The target is a probable glycine cleavage system H protein from an archaeon, or possibly one domain of it.

Target sequence: MKNEDSYQLKVLKWTFRVPKGLLYNENDCWAKIEGHKARIGITDFLQSMATDILFIEFKDVGTEIEQLDEVASFESTKTVLDLISPTSGVIVEVNEKLVERPELVNQDPYGEGWFTVLELKDFENDRENLLDAQEYFEVLKRKVESEKEKLGKQRISK

Starting binder, a 66-residue minibinder: NELDGLYRRMPTMTRKERKQVREALSAALNGESPEAMYAKLYEAGVPLSFEDYLRAVEYLKRRQAQ

The site centres on the target's hydrophobic Leu54 and Phe55, with Val99 and Pro102 on a nearby helix and Ser76 and Thr77 at the end of a strand. Around them lies an acidic rim of Asp52, Glu57, Glu75, Glu100 and Glu103. The binder approaches with helices 1, 2 and 4.

All structures and binding effects described here are computed, and none has been measured. Each mutant carries substitutions in the binder and is compared with the parent sequence, meaning the best design so far.

## Mutant 1

Pro11Gln/Arg15Lys/Val57Ala scores above the starting binder and becomes the parent sequence. Gln11, in helix 1, keeps proline's packing on the target's Phe55 and Val99 and adds a hydrogen bond to the Val99 backbone. The binder's Asn1 and Tyr7 also gain hydrogen bonds to target Glu103. Binder positions 15 and 57 make no steady contact, so Gln11 is the likeliest contributor, though it is not tested alone.

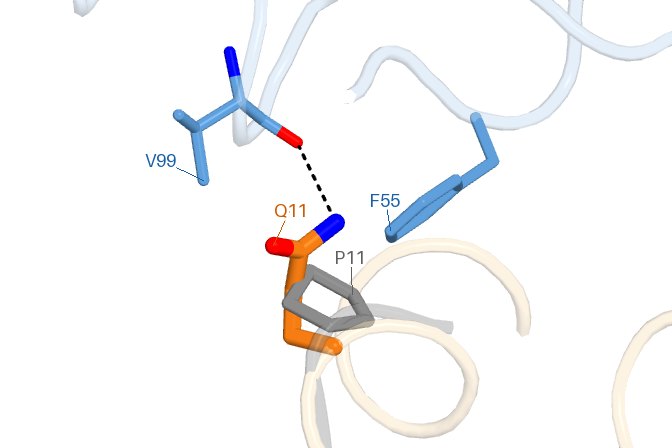
Pro11Gln beside Phe55 and Val99, with the old side chain gray, the new one orange and target residues blue. Here and below, any dashes link polar atoms that lie close in one sampled model; only those that persist from model to model count as bonds in the text.

## Mutant 2

Tyr7Phe/Arg63Leu/Ala65Ile scores far below the parent sequence. Phe7 still packs on the target's Leu54 and Pro102 but lacks the hydroxyl that bonded to Glu103. In helix 4, Leu63 gives up arginine's salt bridge to target Asp52, while position 65 stays out of contact. Either lost polar interaction could matter.

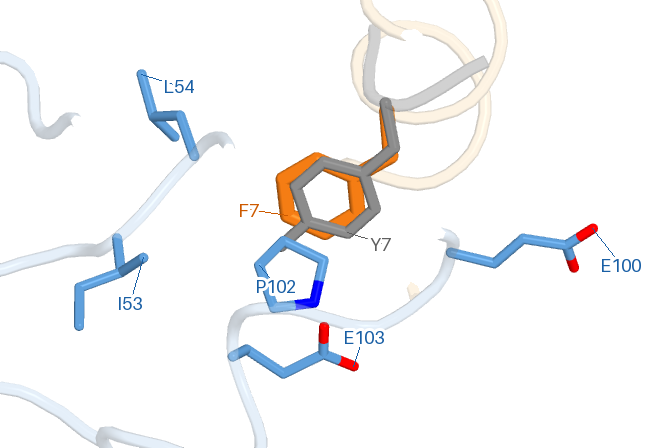
Tyr7Phe near the target's Leu54, Pro102 and Glu103.

## Mutant 3

Arg63Phe alone is predicted to be strongly deleterious. The ring packs on the target's Lys158, but the Asp52 salt bridge disappears, as does the one between binder Arg18 and target Glu57. Hydrophobic contact here appears to be a poor exchange for a charge pair.

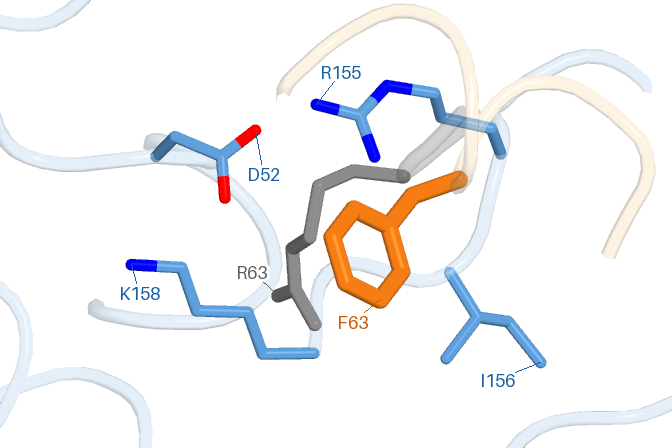
Arg63Phe with the target's Asp52 and Lys158.

## Mutant 4

With Arg22Leu/Ser26Ala the modelled interface improves, and both substitutions are carried forward. Arg22, in helix 2, lay against the target's Glu75 and Ser76, forming a salt bridge with the former. Leu22 packs on Leu54, Ser76 and Thr77 instead, and binder Leu60 now reaches Leu54 too. Position 26 only grazes Thr77 in either form. Covering this patch is plausibly worth more than the lost salt bridge.

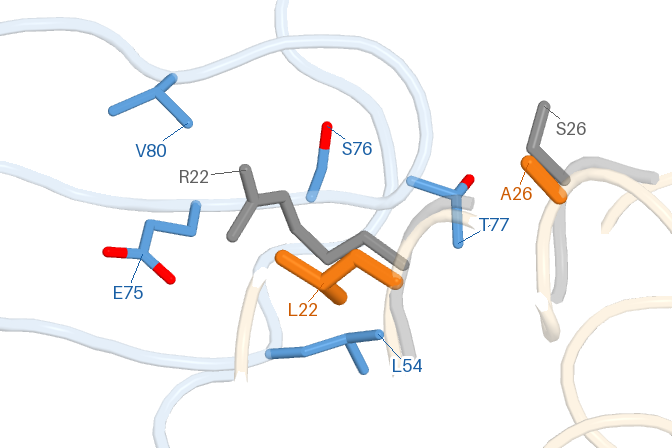
Arg22Leu/Ser26Ala facing the target's Leu54, Glu75, Ser76 and Thr77.

## Mutant 5

Tyr7Trp/Gln11Trp scores well below the parent sequence. Trp7 retains tyrosine's contacts and adds a hydrogen bond to the backbone of target Glu100, while Trp11 packs on Phe55 as well as Val99. These gains do not explain the result, although two bulky rings a helical turn apart may be hard to accommodate.

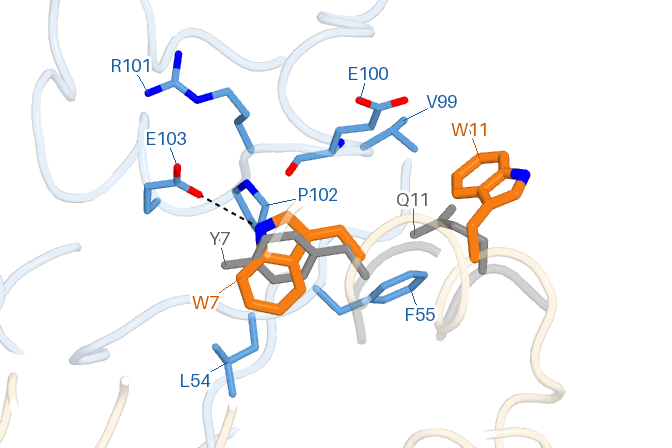
Tyr7Trp/Gln11Trp against the target's Phe55, Val99, Glu100 and Pro102.

## Mutant 6

The modelled interface deteriorates sharply with Arg18Lys/Leu29Ala. Arg18, in helix 2, packed on the target's Phe55 and bridged both Glu57 and Glu75. Lys18 keeps the packing but loses both salt bridges, bonding to the Val99 backbone as the pose shifts. Ala29 loses only a marginal contact with target Thr77, which suggests that arginine's broad guanidinium group is the greater loss.

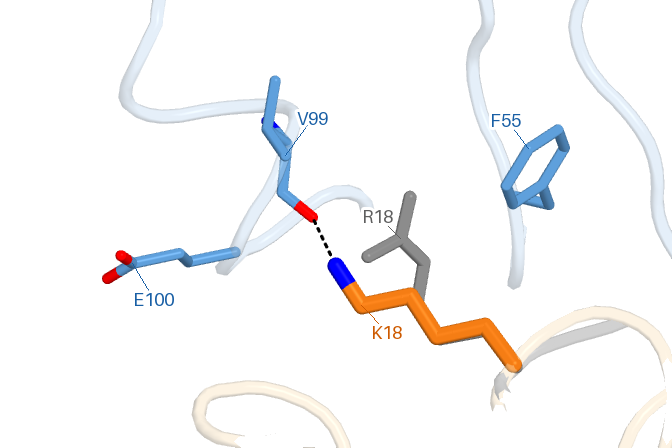
Arg18Lys near the target's Phe55 and Val99, with the old binder laid onto the new pose.

## Mutant 7

Met37Glu is predicted to be neutral and is not retained. Neither side chain at this helix 3 position makes steady contact with the target, so the added charge presumably sits too far from the acidic rim to matter.

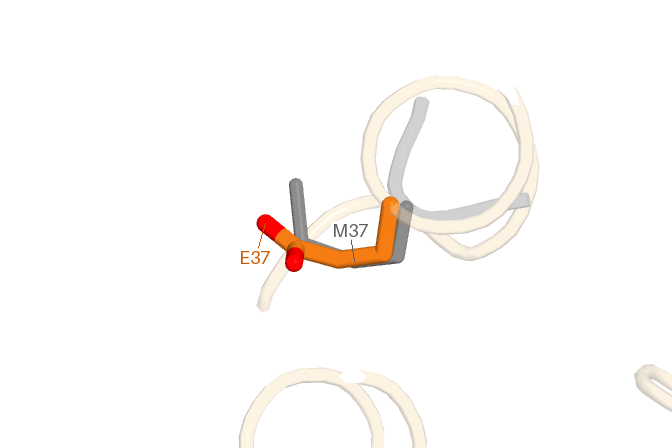
Met37Glu, with no target residue close enough to be drawn.

## Mutant 8

Gln11Arg/Lys19Asp scores much lower than the parent sequence. Arg11 packs on the target's Val99 just as glutamine did. Lys19 had no steady partner, but Asp19 brings a negative charge close to target Glu75, making repulsion a reasonable explanation.

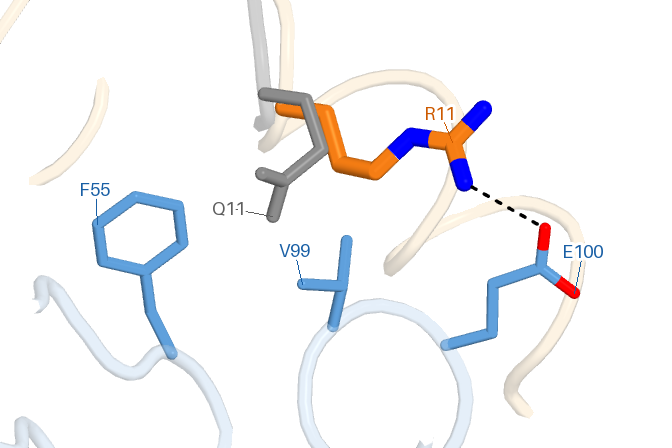
Gln11Arg beside the target's Phe55, Val99 and Glu100.

## Mutant 9

Gln11His is predicted to be deleterious. Histidine packs on the target's Phe55 and Val99 and hydrogen-bonds to the Val99 backbone, whereas glutamine in the current parent sequence only packs on Val99. The contacts offer no reason for the decline.

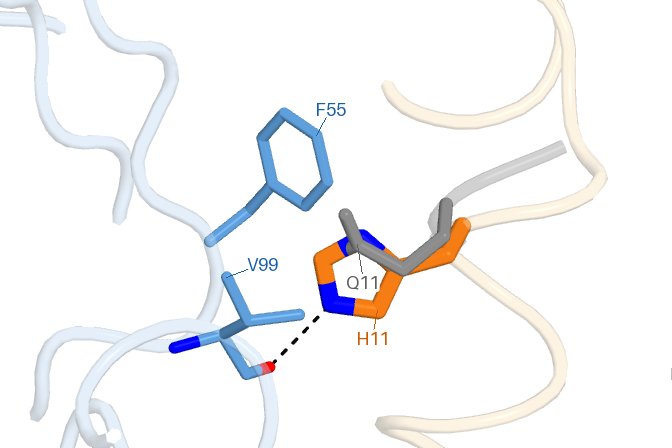
Gln11His with the target's Phe55 and Val99.

## Mutant 10

Leu25Gln/Leu29Ala/Leu60Met falls far below the parent sequence, and no reliable pose emerges. Leu60 packed on the target's Asp52 and Leu54, while Leu25 brushed Leu54 and Thr77, and Leu29 brushed Thr77. Replacing these leucines together may disturb the hydrophobic face or the binder's own fold, but their effects cannot be separated.

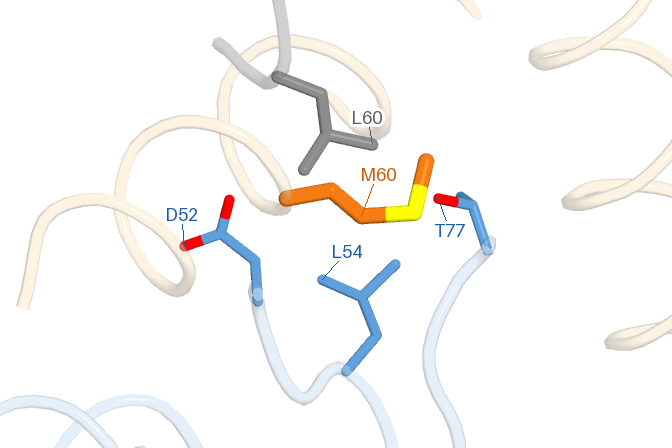
Leu60Met near the target's Asp52, Leu54 and Thr77, with the mutant laid onto the earlier design's pose.

## Mutant 11

For Gln11Arg/Lys19Glu/Leu22Thr, the predicted effect is strongly deleterious. The smaller, more polar Thr22 hardly reaches the target's Leu54, Ser76 and Thr77, and binder Leu60 loses its packing on Leu54. Arg11 adds a hydrogen bond to the backbone of target Val99, and Glu19 has no steady contact. Thinner packing at 22 is a likely cause, though the charge reversal at 19 may contribute.

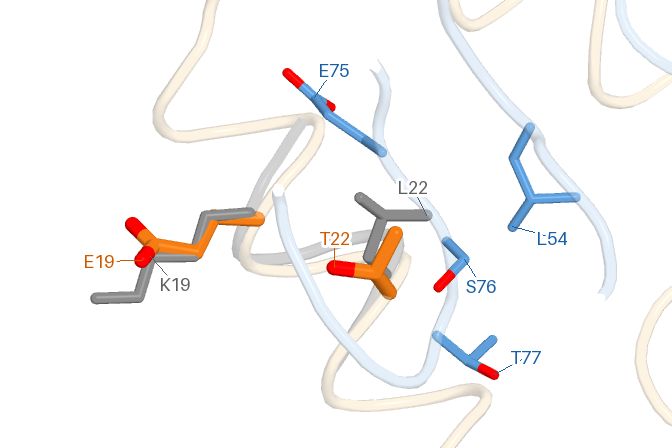
Leu22Thr and Lys19Glu opposite the target's Leu54, Glu75, Ser76 and Thr77.

## Mutant 12

Leu6Phe is predicted to be beneficial and joins the parent sequence. Leu6, in helix 1, had no steady contact by this stage, and Phe6 just reaches the target's Leu54. Binder Arg8 gains a salt bridge to target Glu100, although Asp4 now lies near that same carboxylate and Tyr7 loses its bond to Glu103. The benefit may therefore come indirectly, from how helix 1 settles.

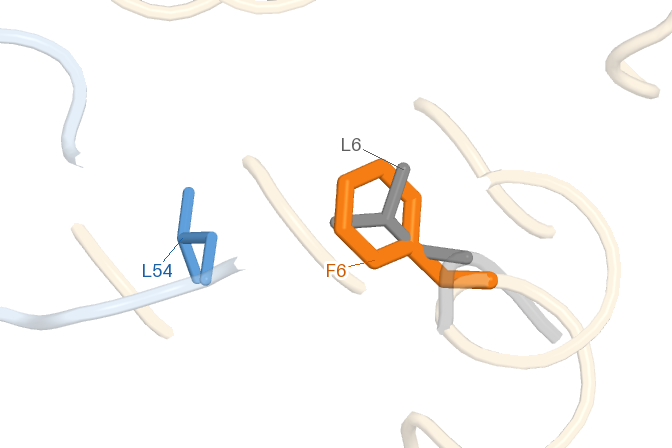
Leu6Phe next to the target's Leu54.

## Mutant 13

Asp4Glu/Leu22Ile scores below the parent sequence. Glu4 leaves the like-charge approach to target Glu100 unresolved. Ile22 packs on the target's Glu75 and Thr77 but no longer on Leu54 or Ser76, and binder Arg18 loses its Glu75 salt bridge. Leucine's shape, beyond its hydrophobicity, seems to matter.

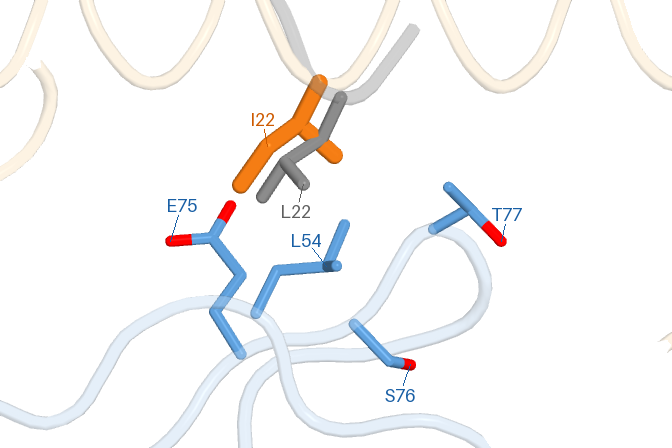
Leu22Ile among the target's Leu54, Glu75, Ser76 and Thr77.

## Mutant 14

With Leu22Val/Gln64Asn, the modelled interface deteriorates markedly. Val22 retains only target Thr77 of leucine's partners. Gln64 skimmed the target's Lys158, whereas Asn64 hydrogen-bonds to Asp52, on which binder Arg63 stops packing. Every beta-branched residue tried at 22 loses packing on Leu54, though each comes with other substitutions.

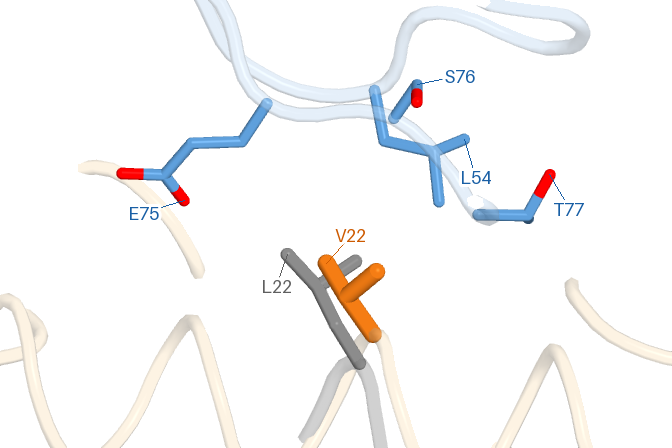
Leu22Val with the target's Leu54, Ser76 and Thr77.

## Mutant 15

Arg18Ala/Leu25Trp/Gln64Ser scores far below the parent sequence and yields no dependable pose. Alanine cannot reproduce Arg18's salt bridges to the target's Glu57 and Glu75, and is much smaller against Phe55. That loss is a plausible cause, but tryptophan may also crowd position 25, and the part played by Ser64 is unknown.

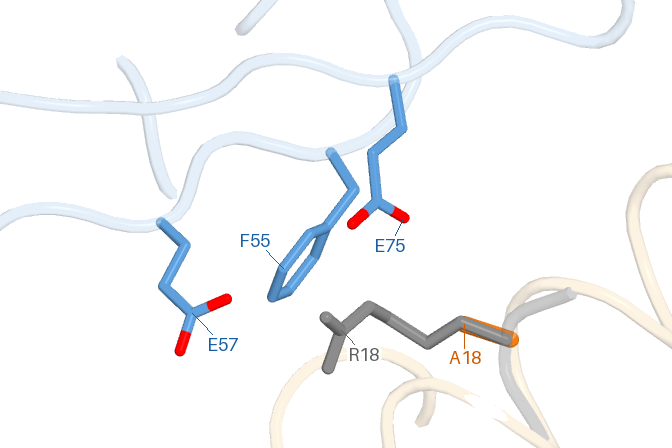
Arg18Ala near the target's Phe55, Glu57 and Glu75, with the mutant laid onto the earlier design's pose.

## Mutant 16

Phe6Leu/Tyr7His is predicted to be highly deleterious. Leu6 undoes an earlier gain, and the salt bridge from binder Arg8 to target Glu100 disappears. His7 packs on the target's Glu100 and Pro102 and bonds to the Glu100 backbone, but drops tyrosine's contact with Leu54. Neither position now touches Leu54, which may explain the decline.

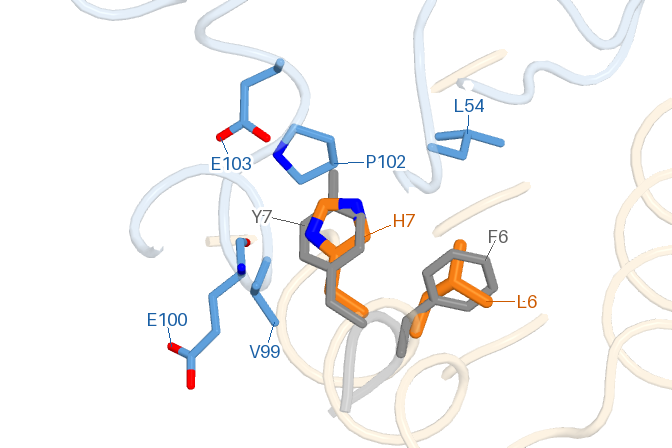
Phe6Leu/Tyr7His beside the target's Leu54, Glu100 and Pro102.

## Mutant 17

Leu3Met/Arg8Lys/Gln11Arg scores about level with the parent sequence, which is kept. Met3 gains a glancing contact with the target's Leu54, Lys8 loses the Glu100 salt bridge, and Arg11 packs on Val99 but not Phe55. That bridge thus looks dispensable. Arg11 also appears tolerable, pointing to its companion substitutions as the trouble in mutants 8 and 11.

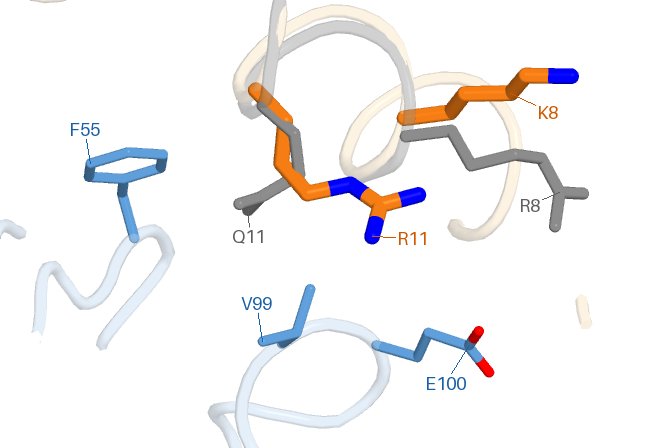
Gln11Arg and Arg8Lys near the target's Phe55, Val99 and Glu100.

## What this target wants

The best design is mutant 12, which combines Leu6Phe/Pro11Gln/Arg15Lys/Arg22Leu/Ser26Ala/Val57Ala. It scores far above the starting binder, and its interface is predicted with confidence.

Final sequence: NELDGFYRRMQTMTKKERKQVLEALAAALNGESPEAMYAKLYEAGVPLSFEDYLRAAEYLKRRQAQ

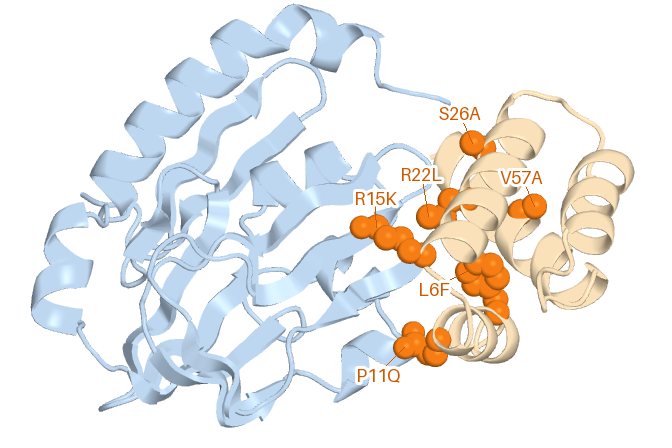
The final complex, with the target pale blue, the binder pale orange and side chains that differ from the start as orange spheres.

The predictions favor hydrophobic cover over the target's Leu54, supplied by the binder's Tyr7, Leu22 and Leu60, with Phe6 at the edge. Tyr7 also reaches target Glu100 and Pro102, and Leu22 reaches Ser76 and Thr77. Binder Met10 and Gln11 cover target Phe55, with Gln11 extending to Val99. At the acidic rim, the models favor arginine at binder position 18, bridging Glu57 and Glu75, and at 63, pairing with Asp52.

They disfavor replacing either arginine and, less certainly because other substitutions came along, beta-branched residues at 22, acidic residues at 19, paired tryptophans at 7 and 11, and changing the leucines at 25, 29 and 60 together. Histidine at 11 also scores lower despite its extra contacts, so an added hydrogen bond alone is no guarantee of better predicted binding.